# Designing a minibinder for an HTH merR-type protein

The target is an HTH merR-type domain-containing protein from Alphaproteobacteria.

Target sequence: MQVVGSADARAIAGLSHNRLREWTGRRGLVEPDIPASGKGTQARFSWRTLLMLRLAKSLQDDLGVELFAHKQNLRSIQKALQGETVRALWDKAAVLSLTHGASLVQETDLMALSQHATIVIALQPHLREIVTDLGAAEPTMQLPLFPVSSIR

Starting binder: MKPSREEVIEAIRELAKEFDEIRVRLAVIISKFPDISELSDKVLRELLRIVLNAAKRAGIETSEAYRIGEEYLRSR

Backbone model:
């Protein structure tokens, strides 16, 4: 199972019903993996998309960022997550420059960042919560113990 | 009474040095980049709002740097 519905997405990302709808709707910040397709259907979300929702929540709730002003940066991060595994992202951070775009960067490379004002969000805490909530993690979270093929 | 742009930039740097929480560390790298002085006022105000929110979450909203930042946001 690689996707969850809206109720689980809200619980894992810590979002209200209205915020999830606003952020993943037509003019939203984050695209669901499978959009809602009519009466009685709901959008479906992969762990990568849940990570995007958690990053957006942290930016808004922890720092007060106006998310829609940075929509292109959020879309760039979402594109960069495609094809990545939990293991590959474990030691990376999302980097959002207020003036120069966004990317994923190895945490060991953060000191080489440009001279622009930059927000850095470590991915590992969010990945831990997502994996735990999806029930895919080993009892002790270690990179070699991650069931990578089941979380992709 | 009305802080200068230079005072606000220094306040942002001072507040950023106080961050040591994993989520508050979002602002740590800001203090290492001297280009903060080259930001437009619009971007500087966005940065300031971010830094003040992080400072409030870190419990340092009673600092002089925080008050300078707050006054600057009001003064426009």
């Amino acid at each position: 199972m690689q996707v969850v519905g809206s109720a689980d997405a809200r619980a894992i990302a810590g979002l209200s019903h209205n915020r999830l709808r606003e952020w993943t709707g037509r003019r939203g910040l984050v695209e669901p993996d499978i959009p809602a397709s009519g009466k009685g259907t709901q959008a479906r979300f992969s762990w990568r998309t849940l990570l995007m929702l958690r990053l957006a929540k942290s930016l808004q709730d922890d720092l007060g960022v106006e998310l829609f002003a940075h929509k292109q940066n959020l879309r760039s991060i979402q594109k960069a997550l495609q094809g990545e595994t939990v293991r590959a992202l474990w030691d990376k951070a999302a980097v959002l420059s207020l003036t120069h775009g966004a990317s994923l960067v190895q945490e060991t490379d953060l000191m080489a960042l440009s001279q622009h004002a930059t927000i850095v969000i470590a991915l590992q805490p969010h990945l831990r919560e997502i994996v735990t909530d999806l029930g895919a993690a080993e009892p002790t979270m270690q990179l070699p113990l991650f069931p990578v093929s089941s979380i992709r | 009474m009305k802080p200068s742009r230079e005072e606000v930039i220094e306040a942002i740097r001072e507040l950023a040095k106080e961050f040591d929480e994993i989520r508050v560390r979002l602002a740590v790298i800001i203090s290492k980049f001297p280009d903060i002085s080259e930001l437009s006022d619009k971007v500087l105000r966005e940065l300031l709002r971010i830094v003040l929110n992080a400072a409030k979450r870190a419990g340092i909203e009673t600092s002089e740097a925080y008050r300078i930042g707050e006054e600057y946001l009001r003064s426009r």

All structures and effects on binding described here are computed predictions, not laboratory measurements.

1. What does F33L+E46P+I50E do to the starting binder, our first reference? The design is predicted to bind worse and cannot be placed reliably on the target. In the reference, Phe33 lies against target residues Leu113 to His116, Glu46 hydrogen-bonds to target His70, and Ile50 meets target Leu63 and Val65. A proline within a helix and a charge facing nonpolar side chains are both plausible liabilities.

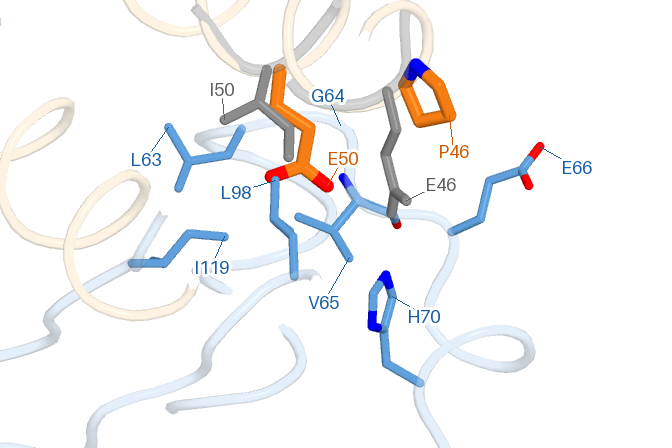
I50E and E46P overlaid on the reference pose near target Leu63, Val65 and His70, with old side chains gray, new ones orange and target residues blue. In every panel, a dashed line is a polar contact in that particular model; the discussion ignores those that don't recur across predictions.

2. How does E46A+L47M+A54I compare with the start? Predicted binding is worse, and the binder's position is uncertain. Alanine cannot make Glu46's hydrogen bond to target His70, methionine replaces a leucine resting on target Leu98, and isoleucine adds bulk near target Asp62 and Leu63. Any of these could contribute.

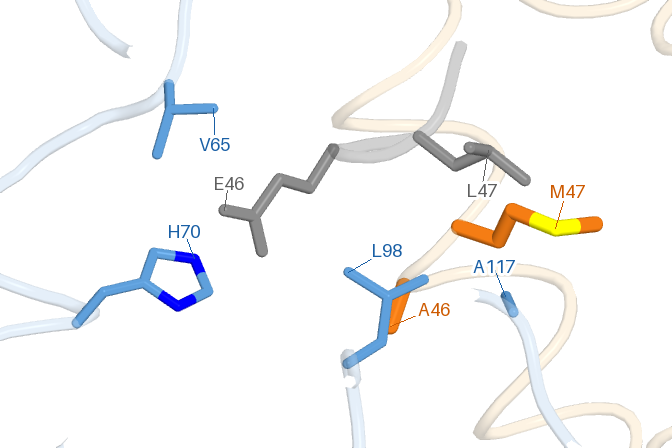
L47M and E46A with target Val65, His70, Leu98 and Ala117.

3. What happens with A27I+N53H+R57K? This design is predicted to bind better and becomes the reference. Ile27 reaches target Asp62 and Leu63, where alanine had no consistent contact. His53 hydrogen-bonds to the target backbone at Asp61 instead of Leu63, and lies along Asp62 to Gly64. Lys57 still touches target Asp62 but lacks arginine's salt bridge. The binder shifts, drawing its Leu26 away from target Leu63 and Ile121. The added contacts may outweigh these losses.

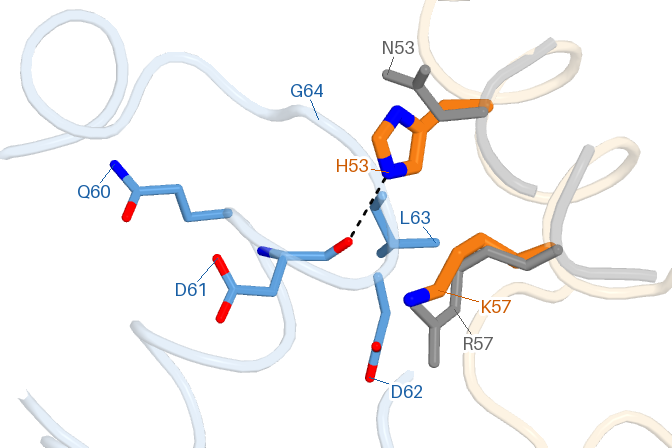
N53H and R57K beside target Gln60 to Gly64.

4. Does I27L+I50F help or hurt? The model predicts worse binding and finds no dependable pose. Both sites stay hydrophobic, so shape may matter: the reference's isoleucines both meet target Leu63, and different branching or a larger ring may fit less well.

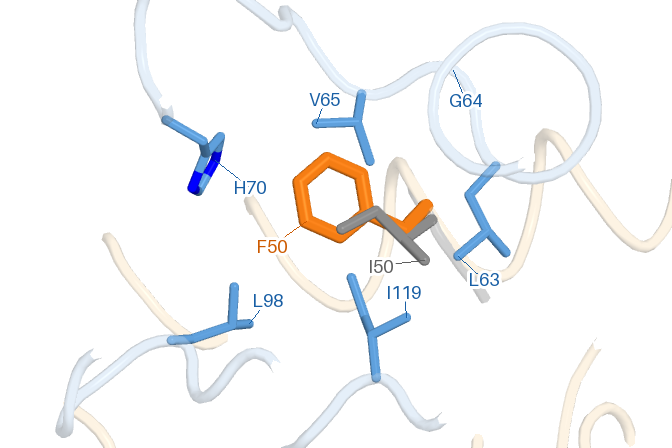
I50F among target Leu63, Val65, Leu98 and Ile119.

5. What follows from L26K+V28I? Binding is predicted to be better, making this the reference. Val28 only grazes target Val120, whereas the larger Ile28 settles against target Leu63, although binder Ile27 loses its contact there. Position 26 touches the target lightly before and after. Nonpolar packing by Ile28 is a possible explanation, but neither mutation is tested alone.

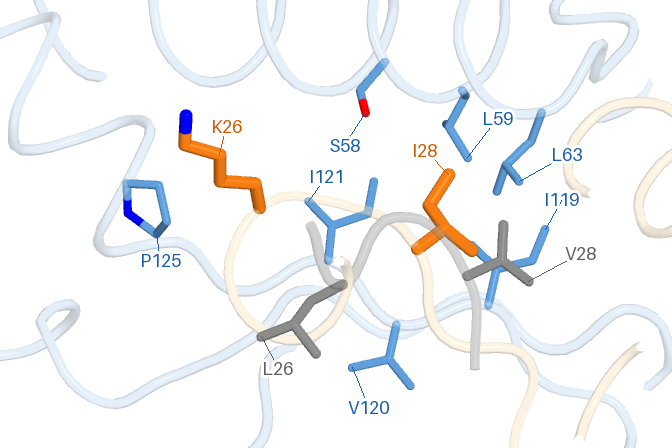
L26K and V28I near target Leu63, Val120 and Ile121, with the old binder overlaid on the new pose.

6. How does R25K+I27A+H53N fare? It is predicted to bind worse. Asn53 keeps contact with target Leu63 but lacks histidine's hydrogen bond to the target's Asp61 backbone. Binder position 25 stays out of steady contact, and position 27 touches only lightly. A new hydrogen bond from binder Arg49 to the backbone of target Gly64 apparently does not compensate.

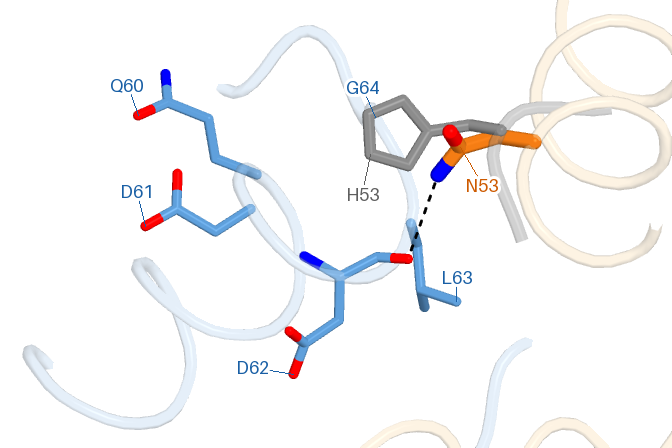
H53N beside target Asp61, Asp62, Leu63 and Gly64.

7. What is the effect of I29Q+P34N+A54Y? Worse binding is predicted. The binder gives up Ile29's contact with target Val120 and Pro34's with target Gln115, and neither polar replacement finds a lasting partner. Tyr54 leans on target Leu63, which alanine only brushes, but the trade seems unfavorable overall.

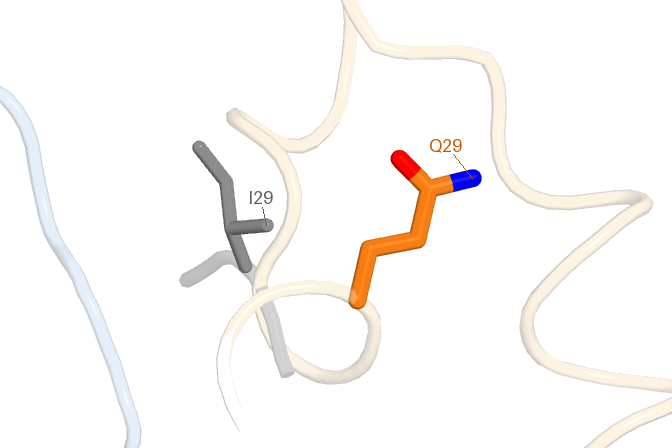
I29Q with the old binder overlaid on the new pose and no target residue near enough to draw.

8. Where does R49G+H53R lead? It leads to worse predicted binding. Arg53 preserves the hydrogen bond to the backbone of target Asp61 but leaves target Gly64, and binder Lys57 loses its own bond to that Asp61 backbone. Arg49 has no steady contact to lose, though glycine there may loosen the binder's helix.

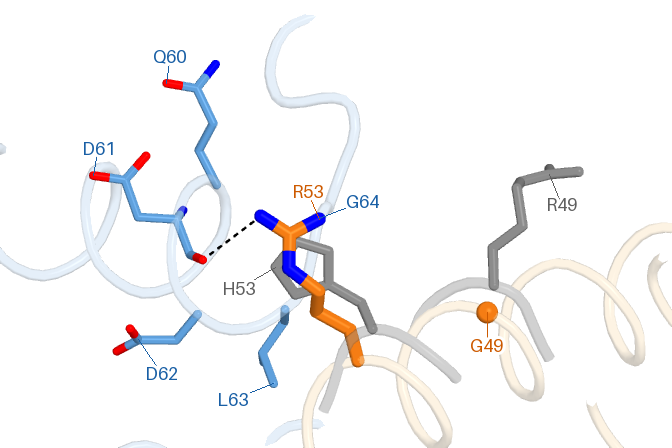
H53R and R49G beside target Gln60 to Gly64.

9. What about R25S+A54H? This design is predicted to bind far worse, with no trustworthy placement. In the reference, Arg25 has no stable partner and Ala54 skims target Asp62 and Leu63. Isoleucine, tyrosine and histidine at binder position 54 all occur in poorer designs, suggesting limited room, though each comes with other mutations.

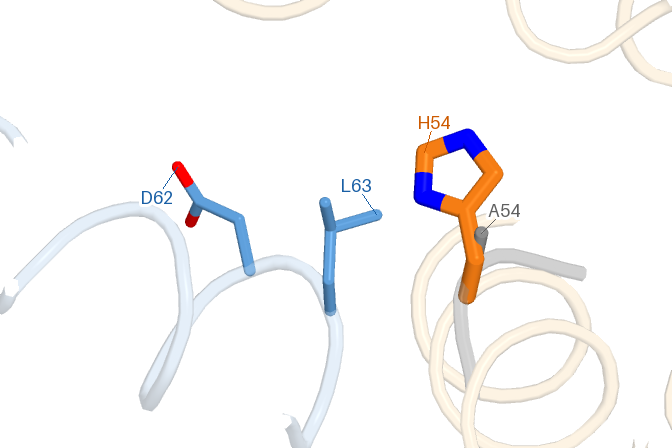
A54H next to target Asp62 and Leu63.

10. How does the binder respond to V24G+P34E+E38R? It is predicted to bind better, and these mutations join the reference. None of the new residues contacts the target consistently, and Pro34's contact with target Gln115 disappears. Elsewhere, binder Ile27 regains target Leu63 and binder Asp35 gains a backbone hydrogen bond with target His116, so the benefit may be indirect.

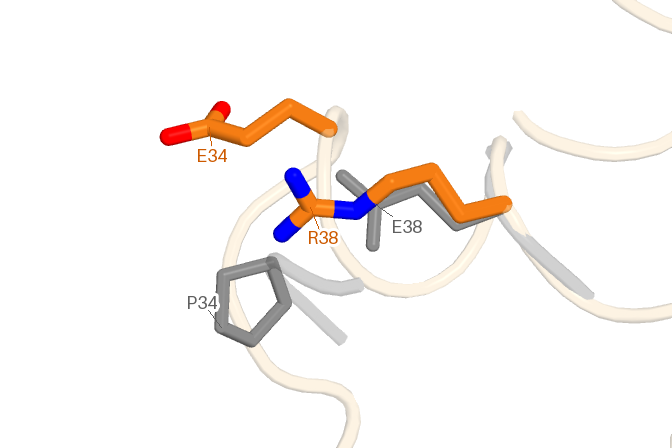
P34E and E38R with the old binder overlaid on the new pose and no target residue within drawing range.

11. What comes of R25H+D35E+E46I+L47M? Predicted binding is far worse. His25 touches target Pro125 in place of arginine's salt bridge to target Glu107. Glu35 still hydrogen-bonds to target His116, but the backbone bond is gone. Ile46 exchanges the hydrogen bond to target His70 for contact with target Leu98, which binder Met47 relinquishes. The lost polar pairings may explain part of the drop.

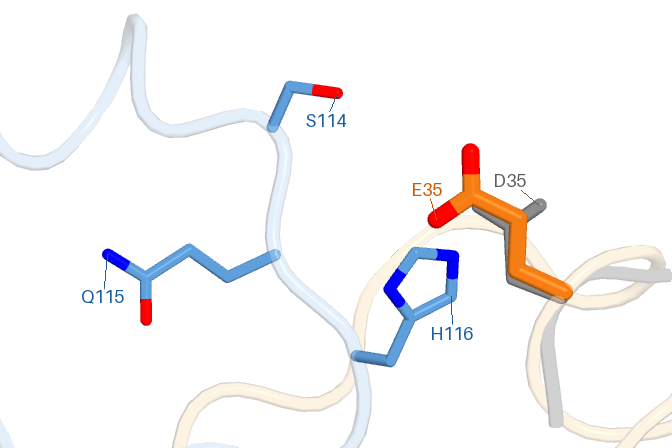
D35E alongside target Ser114, Gln115 and His116.

12. Is I27A+D35E+H53N better or worse than the reference? The prediction is far worse binding. Ala27 loses isoleucine's contact with target Leu63 and its backbone pairing with target Val120. Glu35 touches target His116 without a hydrogen bond. Asn53 bonds to the target backbone at Asp62 instead of Asp61 and no longer covers Gly64. These separate losses probably add up.

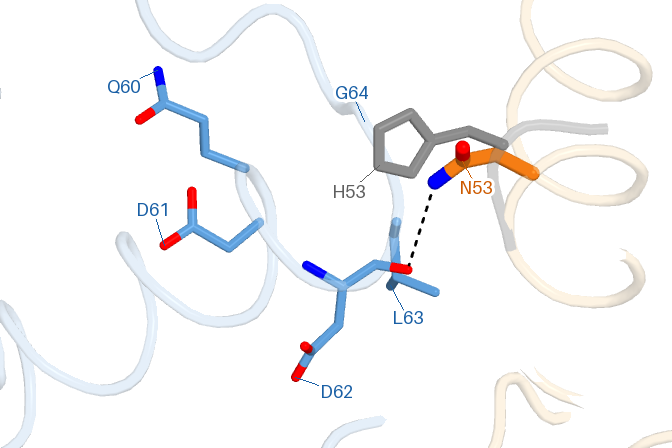
H53N with target Gln60 to Gly64.

13. What does D20N+R25G+I30F+F33K bring? It brings better predicted binding and becomes the reference. Ile30 hardly reaches target Ala117, whereas Phe30 rests against target Leu113 and pairs its backbone with target Thr118. Gly25 forfeits the salt bridge to target Glu107, but binder Lys26 gains backbone pairing with target Ala122, and binder Arg23 a salt bridge to target Asp62. Binder Asn20 and Lys33 make no steady contact, and Asp35 loses its backbone bond with target His116. Longer pairing along the target strand plausibly helps.

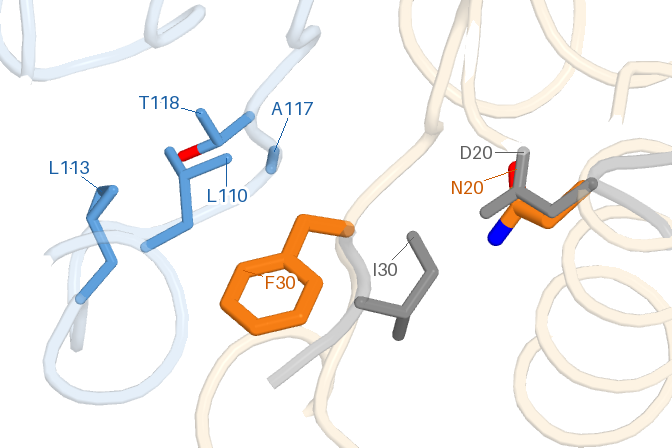
I30F and D20N, shown with target Leu110, Leu113, Ala117 and Thr118.

14. How does L39V+E46G+K57R turn out? It is predicted to bind far worse, and its pose is too uncertain to read. In the reference, Leu39 meets target Ala117, Glu46 engages target His70 and Leu98, and Lys57 grazes target Asp61 and Asp62. Glycine removes the Glu46 side chain and may destabilize its helix, making it a reasonable suspect.

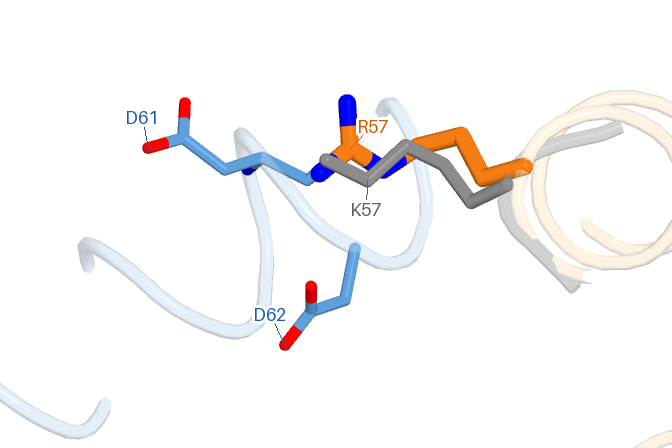
K57R near target Asp61 and Asp62.

15. What results from R23Q+F30I+I50K? Far worse binding is expected. Gln23 drops the salt bridge to target Asp62, although binder Lys57 forms one. Ile30 retains backbone pairing with target Thr118 but misses target Leu113. Lys50 keeps target Val65 and Leu98 while losing Leu63 and Ile119, and its charge probably suits this hydrophobic patch poorly.

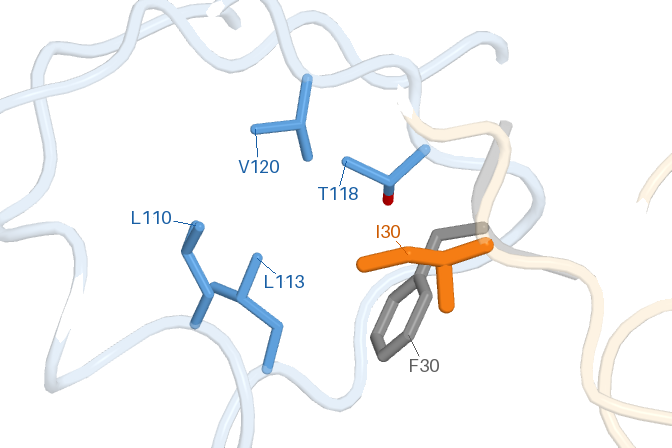
F30I among target Leu110, Leu113, Thr118 and Val120.

16. What happens with V8A+R23M+E64K? The design is predicted to bind better and takes over as the reference. Binder positions 8 and 64 have no regular target contact before or after, and Met23 gives up the salt bridge to target Asp62. That bridge appears dispensable, but the contacts do not explain the gain.

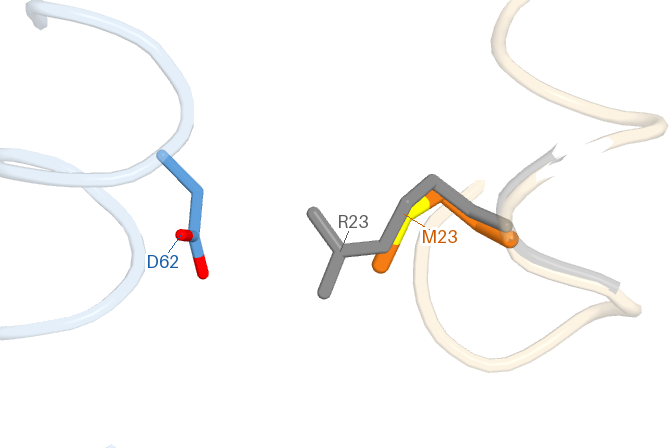
R23M with target Asp62.

17. How does K32S+D41E+V43T compare? It is predicted to bind about equally well, so the reference stays. Thr43, similar in shape to valine, keeps target Leu98 but loses target Thr99. Binder position 32 remains marginal, position 41 stays out of contact, and Phe30 picks up target Ser114. These changes may be minor or may cancel.

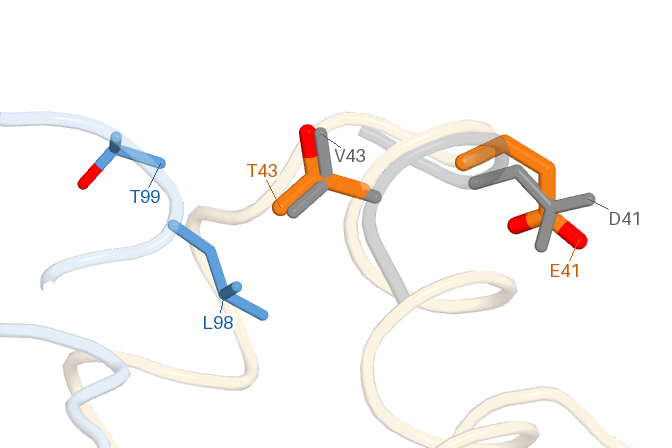
V43T and D41E with target Leu98 and Thr99.

18. What does F19R+K26L+F30L do? It makes predicted binding far worse. Arg19 abandons phenylalanine's contact with target Leu63. Leu30 still meets target Val120 but no longer packs against target Leu113 or Thr118. Binder Ile29, Asp35 and Ile50 also lose contacts. Backbone pairing survives at binder positions 26 and 30, suggesting that it needs support from side-chain packing.

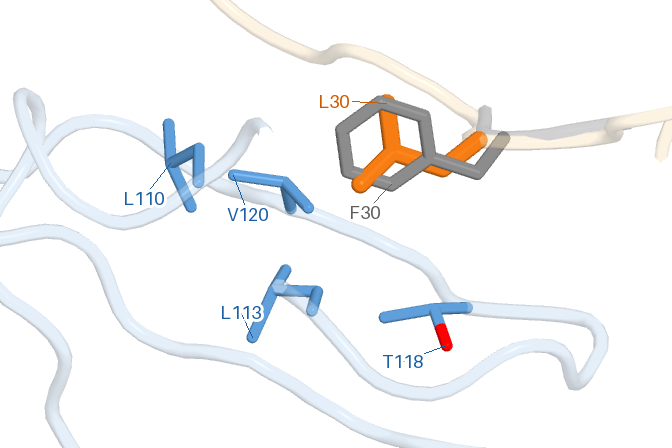
F30L among target Leu110, Leu113, Thr118 and Val120.

Design 16 is the best overall and is predicted to bind far better than the start, with a confidently modelled interface. It carries the mutations of designs 3, 5, 10, 13 and 16.

Final binder: MKPSREEAIEAIRELAKEFNEIMGGKIIIFSKKEDISRLSDKVLRELLRIVLHAAKKAGIETSKAYRIGEEYLRSR

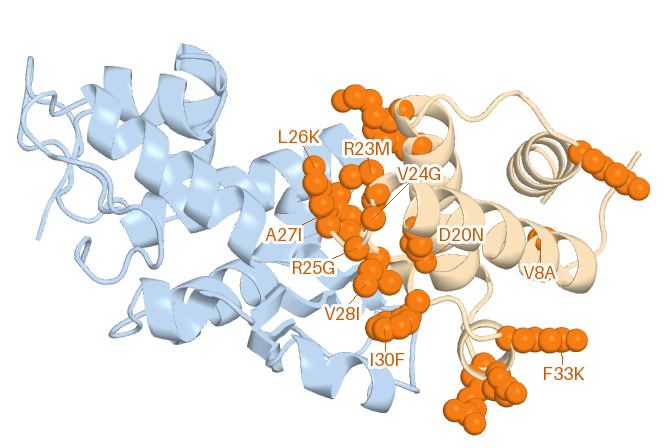
The final complex, with the target pale blue, the binder pale orange and side chains that differ from the start as orange spheres.

The predictions favor a binder that surrounds target Leu63 with nonpolar side chains, here Phe19, Ile27, Ile29 and Ile50, and covers target Leu98 with Val43, Leu47 and Ile50. They also favor backbone pairing from binder positions 26, 28 and 30 to target Ala122, Val120 and Thr118, with an aromatic ring at 30 reaching target Leu113. The preferred polar contacts run from binder Asp35 to the target backbone at Gln115 and His116, from binder Glu46 to target His70, and from binder His53 to the backbone of target Asp61.

Because the mutations come in groups, rules for single positions remain inferences. Within that limit, the predictions argue against charge at binder positions 19 and 50, extra bulk at 50 and 54, aliphatic replacements for Phe30, glycine or proline within the contacting helix, and replacing Asp35, Glu46 or His53.